The target is RNA polymerase subunit sigma.

Target sequence: MRDRIEPPAPSAAAARDADICALLAAGDLTMAFDLLMRRYERHLHHLCLALLRRPELASEATQDALVRIWRALPSYNTALGAPSTWMYAITRNRCLSLLAKPDLRVESLSDEDVAFQAEQLSNPSETDNTADSQQVLQQLIGQLPDAQQQCLRLFYFEERQVAEVALMLGQPENTVKTHLHRARANLKHQLQQHGLADPALWLGH

Starting antibody Fv, numbered sequentially along each chain: VH: EVQLQESGPSLVKPSQTLSLTCSVTGDSVSSGFWSWIRKFPGNKLEYMGYIIGSGSTNYHPSLKSRISITRDTSKNQYYLQLNSVTTEDTATYYCASFPPDVWGAGTTVTVSS VL: DIVLTQSPATLSVTPGDSVSLSCRASQSIDSDLHWYQQKSHESPRLLIKYASTRESGIPSRFSGSGSGTDFTLSINSVETEDFGMYFCQQDYTATFTFGGGTKLEIK

Predicted structure:
């Protein structure tokens, strides 16, 4: 058994949100909210669109979530996970509440329409895709079933732990692991058809 | 101390555009939520919409086709624009923080020929 | 839209009376209901947030109760400064709505 004295490294999500965490700890809730929105608002909209499949409902749920996040910020603490993880959970719960209403019947876009629209709205960074292989990878990810795509994006590109992904998507950890396994298998098959079977390329390291 | 003050015309003709300004002191319009609310004759209140720090807006559905809320962070102001007004838009217009715990004094706008 | 129905529309009372004002929501809004007071020539003033939490500086004679669809603002021993309009407001959805108001007036 190796030395257990050293504390574990913070998750990638916690490191990415470190500036927001500092604002929250200083009591600068308004500035923290502003930074959360600039960084994650489009991601929240993408989540709502993927779950609700109708742009009008997704926009409504996104706004409902923003209000709830704002009201709940004074109660945030690190036991709730990274601020972005906590914010995703609030948003997901709002979307599921809308789906549970007995008088709400959702006419969904096709899976392809949702994936296409979500890909256009949900790019988590402003990083330019300067390589053709990265463009192909993003297109192939966008064609995955919704659950597989969401799990893969959160785990590999946002570097979330399985427990965080489970919380954010409201699924059991074993279900998340199953989705990741299937997503990897599907992508490996399709990358081989494009001559891009390097695991480092599609795993994001 | 946060203070809000409305300014703009008190009389607007039907079919024209109503434009109001909220000047904010003691806080920045680039963060948080900033609202427009109106009170009709007969004491009915309507929440018209808000703008947040990212620039995102949300509007009451009945107004969505003709309302716009914008801001100018360099002047620390935010604005209401309501197109194609009718006499039914006659009201006292308030700017407010969110939750609405700090309100401007209100400005009465009459829509009349 | 979530419709908030306030009753009665007008409540005439003598100072010292205790009163209750009703707000009913068209759907459950949990406890996301807030109460405002507006006196003549003044801007609205927040009294109660989240159905039952009194705002700082609001006298203890004001209290709120309820959850779901039925909410009540209670004023124990009305004072002359309490006359005016009372509004409920919900923020359960981002399309915020107000009730039609209750006028509290001297008998």
């Amino acid at each position: 058994m190796r030395d257990r004295i050293e504390p574990p490294a913070p998750s990638a999500a916690a490191a990415r949100d470190a500036d927001i965490c500092a604002l929250l700890a200083a009591g600068d809730l308004t500035m923290a909210f502003d930074l959360l929105m600039r960084r994650y608002e489009r991601h929240l909209h993408h989540l709502c669109l993927a779950l609700l499949r109708r742009p009008e409902l997704a926009s409504e749920a996104t706004q409902d979530a923003l209000v709830r996040i704002w009201r709940a910020l004074p109660s945030y603490n690190t036991a709730l996970g990274a601020p972005s993880t906590w914010m995703y959970a609030i948003t997901r719960n709002r979307c599921l509440s809308l789906l549970a209403k007995p008088d709400l019947r959702v006419e969904s876009l096709s899976d392809e329409d949702v994936a296409f629209q979500a890909e256009q709205l949900s790019n988590p960074s402003e990083t330019d895709n300067t390589a053709d292989s990265q463009q192909v990878l993003q297109q192939l990810i966008g064609q995955l079933p919704d659950a597989q795509q969401q799990c893969l994006r959160l785990f590999y590109f946002e570097e979330r732990q399985v427990a965080e992904v489970a919380l954010m998507l409201g699924q059991p950890e074993n279900t998340v692991k199953t989705h990741l396994h299937r997503a990897r298998a599907n992508l490996k098959h399709q990358l081989q058809q494009h001559g891009l079977a390097d695991p480092a390329l599609w795993l994001g390291h | 101390e946060v203070q809000l003050q409305e300014s703009g015309p008190s009389l607007v003709k039907p079919s024209q555009t109503l434009s109001l300004t909220c000047s904010v002191t003691g806080d920045s319009v680039s963060s948080g939520f900033w609202s427009w609310i109106r009170k009709f004759p007969g004491n009915k209140l309507e929440y018209m919409g808000y703008i947040i720090g990212s620039g995102s807006t949300n509007y009451h559905p009945s107004l969505k086709s003709r309302i716009s809320i914008t801001r100018d962070t360099s002047k620390n102001q935010y604005y209401l624009q309501l197109n194609s007004v009718t006499t039914e838009d006659t009201a006292t217009y308030y700017c407010a923080s969110f939750p609405p715990d700090v309100w401007g004094a209100g400005t009465t706008v009459t829509v009349s020929s | 839209d979530i419709v908030l129905t306030q009753s009665p529309a007008t409540l005439s009372v003598t100072p010292g009376d205790s009163v209750s004002l009703s707000c009913r929501a068209s759907q459950s809004i949990d406890s996301d209901l807030h109460w405002y007071q507006q006196k003549s020539h003044e801007s609205p003033r927040l009294l109660i947030k989240y159905a039952s939490t009194r705002e700082s500086g609001i006298p203890s004679r004001f209290s709120g109760s309820g959850s779901g669809t039925d909410f009540t603002l209670s004023i124990n021993s009305v004072e002359t400064e309490d006359f005016g309009m009372y509004f409920c407001q919900q923020d359960y959805t981002a399309t915020f709505t107000f009730g039609g108001g209750t006028k509290l007036e001297i008998k």

All structures and binding effects described here are predicted by computation; none comes from an experiment.

Step 1. VH G53 grazes target D34, and VH S54 hydrogen bonds to target E41. What does VH G53L + VH S54G, both in CDR-H2, do to binding?

Result: Predicted binding is reduced, and the starting design remains the parent sequence. No reliable pose emerges. Losing the serine hydroxyl or the flexibility of glycine 53 could be responsible, but the pair does not separate the two.

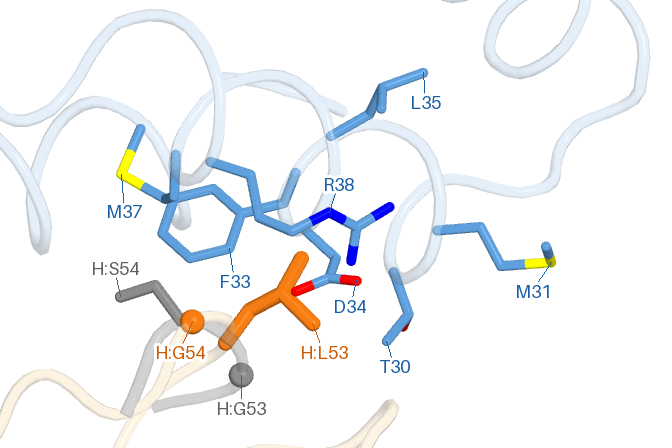
VH G53L + VH S54G near target D34, M37 and R38, with old side chains in gray, new ones in orange and target residues in blue. Only one of the repeated predictions is pictured each time, with dashes for its possible hydrogen bonds; the discussion ignores those that don't recur across predictions.

Step 2. VL D91 in CDR-L3 lies against target R71, forming a salt bridge and a backbone hydrogen bond. How does VH S54T + VL D91S fare, changing both this residue and the serine bonded to target E41?

Result: The variant is a much poorer predicted binder and cannot be placed with confidence. Serine cannot make the salt bridge, and threonine's extra methyl may crowd CDR-H2, so either swap could contribute.

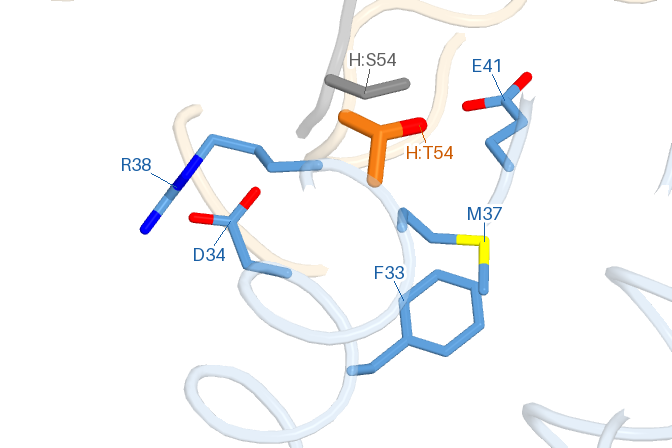
VH S54T near target M37, R38 and E41.

Step 3. VH P99 in CDR-H3 just reaches target W70, while VL Y50 in CDR-L2 brushes target R71. What follows from VH P99L + VL Y50R?

Result: Predicted binding is improved, and both swaps enter the parent sequence. VH L99 rests against target W70 and P74, while VL R50 makes no lasting contact. VL D91 loses its packing and backbone hydrogen bond with target R71. Leucine's nonpolar contact plausibly outweighs that loss, although neither swap is tested alone.

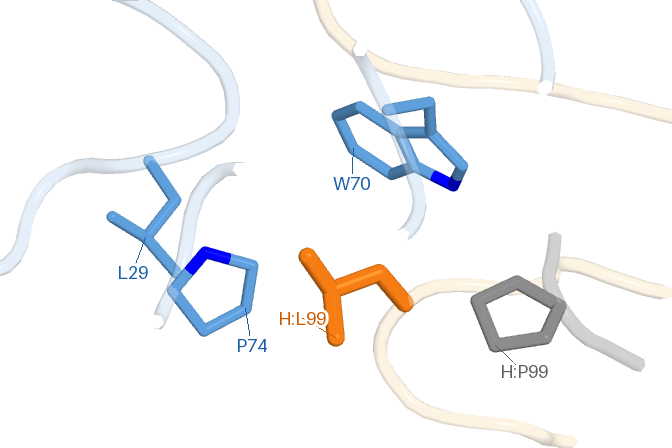
VH P99L near target L29, W70 and P74.

Step 4. What happens when VH S54D puts a carboxylate in place of the hydroxyl that bonds to target E41?

Result: Predicted binding is sharply reduced, with no dependable pose. Aspartate normally cannot donate a hydrogen bond, and its negative charge probably repels the glutamate.

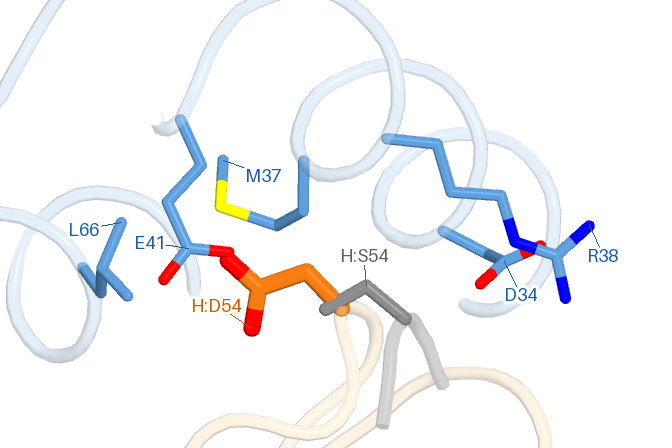
VH S54D near target D34, R38 and E41.

Step 5. In the current parent sequence, VH G53 makes a backbone hydrogen bond to target R38. What is the effect of VH G53S?

Result: This is a far poorer predicted binder, and its placement is uncertain. Glycine allows backbone angles that other residues disfavor, and the loop may rely on them to meet target R38.

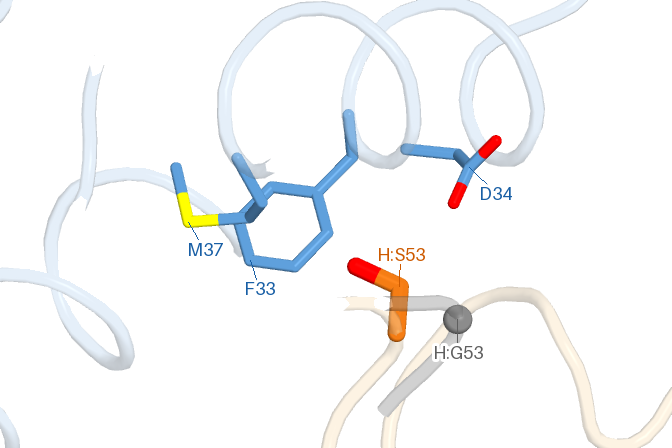
VH G53S near target F33, D34 and M37.

Step 6. VH L99 contacts target W70 and P74, and VH G53 bonds to target R38. How does VH G53S + VH L99F compare with the parent sequence?

Result: Predicted binding is greatly reduced, again without a trustworthy pose. VH G53S causes a large loss by itself, so it is the likely cause here.

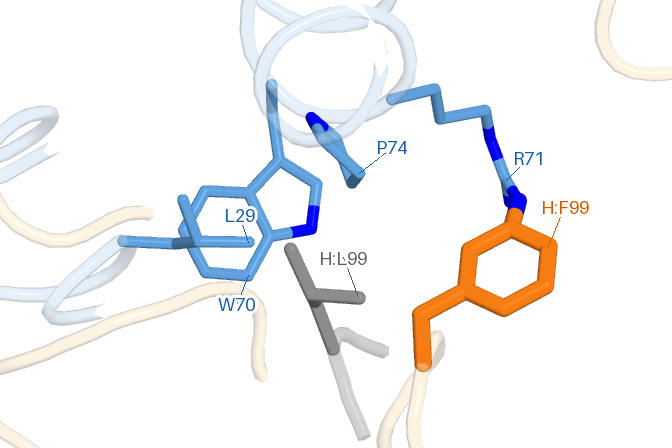
VH L99F near target L29, W70, R71 and P74.

Step 7. What does VH L99F do alone, replacing the leucine against target W70 and P74 with an aromatic ring?

Result: Predicted binding is essentially unchanged, and the parent sequence keeps leucine. Phenylalanine touches the same two residues, suggesting that this patch accepts either hydrophobic side chain. This also points to VH G53S as the source of the loss in step 6.

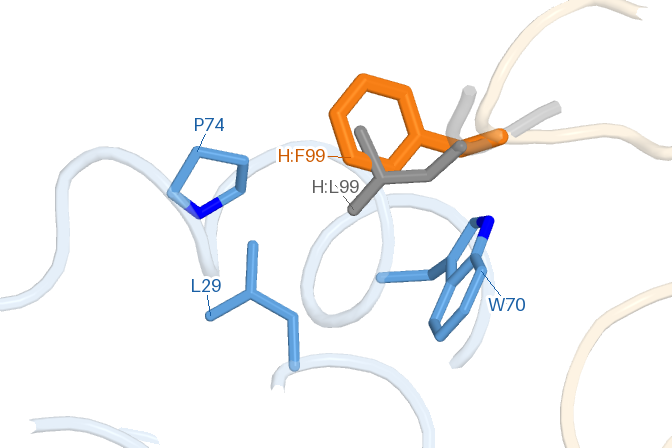
VH L99F near target L29, W70 and P74.

Step 8. VH P100 in CDR-H3 has no consistent contact with the target. How does the design respond to VH P100F?

Result: It becomes a better predicted binder, and the swap is carried forward. VH F100 has no consistent contact either, so contacts do not explain the gain. Replacing proline may let the loop settle differently.

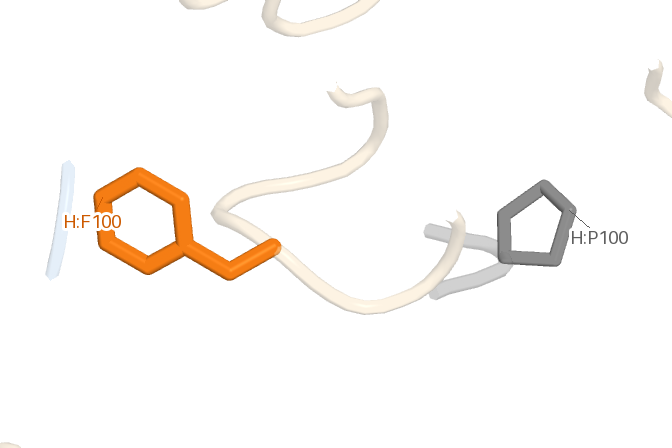
VH P100F, with no target residue close enough to be drawn.

Step 9. VL F96 in CDR-L3 sits against target V67. What comes of VL F96P?

Result: Predicted binding is strongly reduced, and the complex cannot be modelled confidently. Proline lacks the ring's reach and constrains the backbone, so it probably leaves the nonpolar valine less covered and may distort the loop.

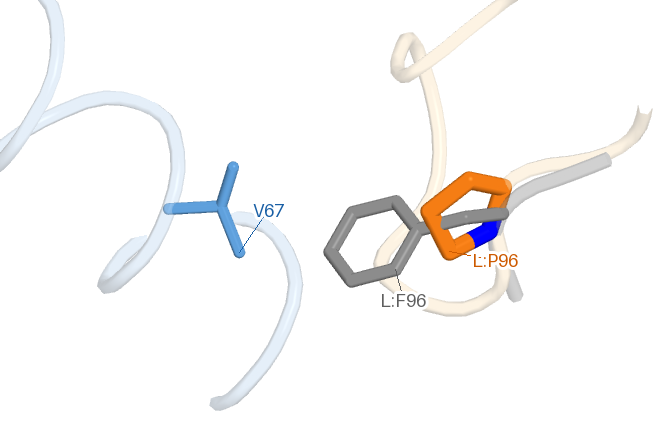
VL F96P near target V67.

Step 10. VH I52 in CDR-H2 leans on target M37. What does VH I52T change?

Result: The swap gives a much poorer predicted binder. VH T52 holds no stable contact with the target. Threonine is branched like isoleucine but shorter and more polar, which likely makes it a weak partner for methionine.

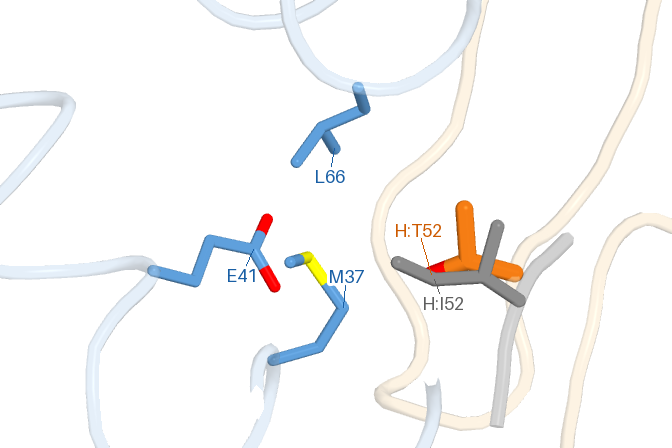
VH I52T near target M37, E41 and L66.

Step 11. VH S54 still hydrogen bonds to target E41. How does VH S54N, which offers an amide instead, perform?

Result: Predicted binding is greatly reduced. Yet VH N54 keeps the bond to target E41, adds one to the backbone of target M37, and presses against target M37 and R38. These contacts do not account for the loss. Since every replacement tried here belongs to a poorer variant, the site may favor serine's combination of small size and a hydroxyl.

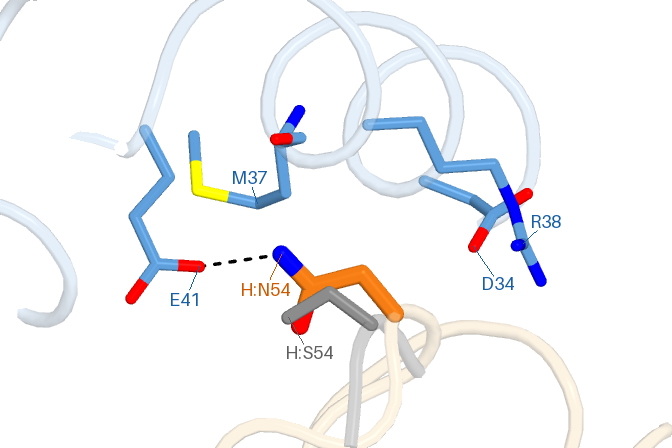
VH S54N near target M37, R38 and E41.

Step 12. Within CDR-H2, VH G53 bonds through the backbone to target R38, and VH N58 touches target Q63. What is the outcome of VH G53S + VH N58T?

Result: The pair makes a far poorer predicted binder. VH S53 trades the bond to target R38 for packing and a hydrogen bond with target D34, which also gains bonds from VH S31 and the VH G32 backbone. VH T58 stays against target Q63 and adds a hydrogen bond to it. Given step 5, losing the glycine probably costs more than these bonds return; the effect of VH N58T alone is unknown.

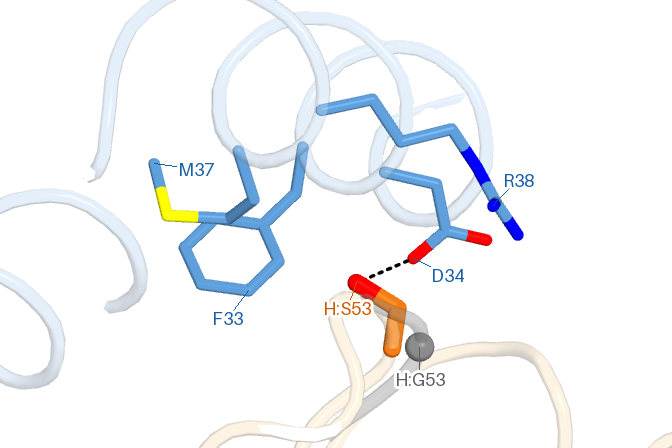
VH G53S near target D34, M37 and R38.

Step 13. VH S56 in CDR-H2 supplies a second hydrogen bond to target E41. What happens with VH S56Y?

Result: Predicted binding is heavily reduced. The tyrosine lies across target E41, Q63 and L66 and hydrogen bonds to Q63, but the bond to E41 is gone. Covering a charged group while removing one of its partners is a likely penalty.

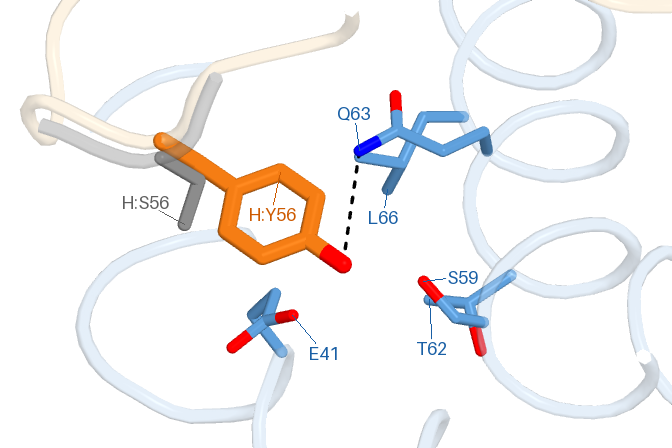
VH S56Y near target E41, Q63 and L66.

Step 14. VH D101 in CDR-H3 forms a salt bridge with target R71. What is the effect of VH D101N, similar in shape but neutral?

Result: Predicted binding is improved, and the swap joins the parent sequence. VH N101 only skims target R71, so the contacts offer no direct explanation. VL D91 still pairs with that arginine, and a second acid may cost more to strip of water than its salt bridge repays.

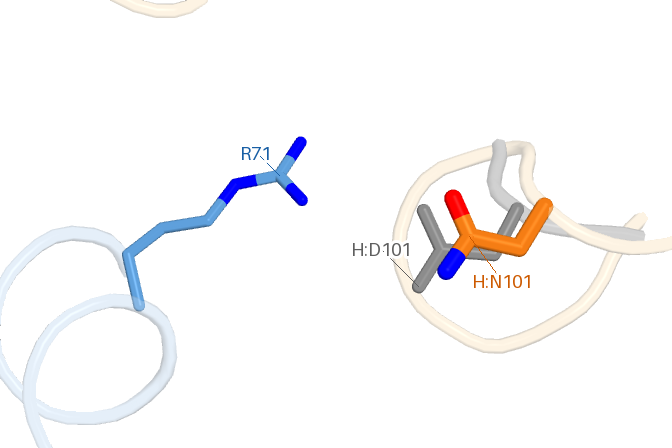
VH D101N near target R71.

The best design overall carries VH P99L + VH P100F + VH D101N + VL Y50R. It is a far better predicted binder than the start, with moderate confidence in its modelled interface.

Final sequence: VH: EVQLQESGPSLVKPSQTLSLTCSVTGDSVSSGFWSWIRKFPGNKLEYMGYIIGSGSTNYHPSLKSRISITRDTSKNQYYLQLNSVTTEDTATYYCASFLFNVWGAGTTVTVSS VL: DIVLTQSPATLSVTPGDSVSLSCRASQSIDSDLHWYQQKSHESPRLLIKRASTRESGIPSRFSGSGSGTDFTLSINSVETEDFGMYFCQQDYTATFTFGGGTKLEIK

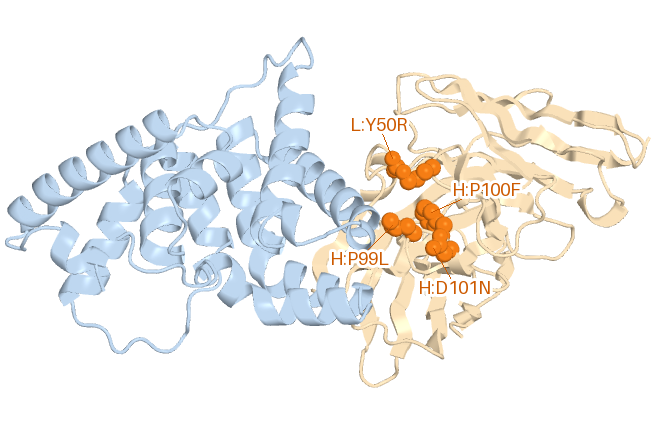
The whole final complex, with the target in pale blue, the binder in pale orange and side chains that differ from the start as orange spheres.

Against this largely helical site, the predictions favor hydrophobic side chains over the nonpolar patches. VH F33 covers target F33, V67 and W70, VH F98 meets target T30 and W70, VL F96 covers target V67, and VH I52 meets target M37. At VH 99, leucine or phenylalanine suits target W70.

For the polar contacts, they favor glycine at VH 53 beside target R38 and serines at VH 54 and 56 for target E41. The best design also retains the salt bridge from VL D91 to target R71, the hydrogen bond from VH Y50 to target Q63, and backbone bonds from VL Y92 and A94 to target R68 and D64, though no step isolates these. In CDR-H3, phenylalanine is preferred to proline at VH 100, and asparagine to aspartate at VH 101.

The predictions argue against adding bulk or negative charge at the small CDR-H2 positions, shortening VH I52 to a polar residue, or placing proline at VL 96. They also caution against judging a swap by its added contacts, since several variants gain hydrogen bonds and are still much poorer predicted binders.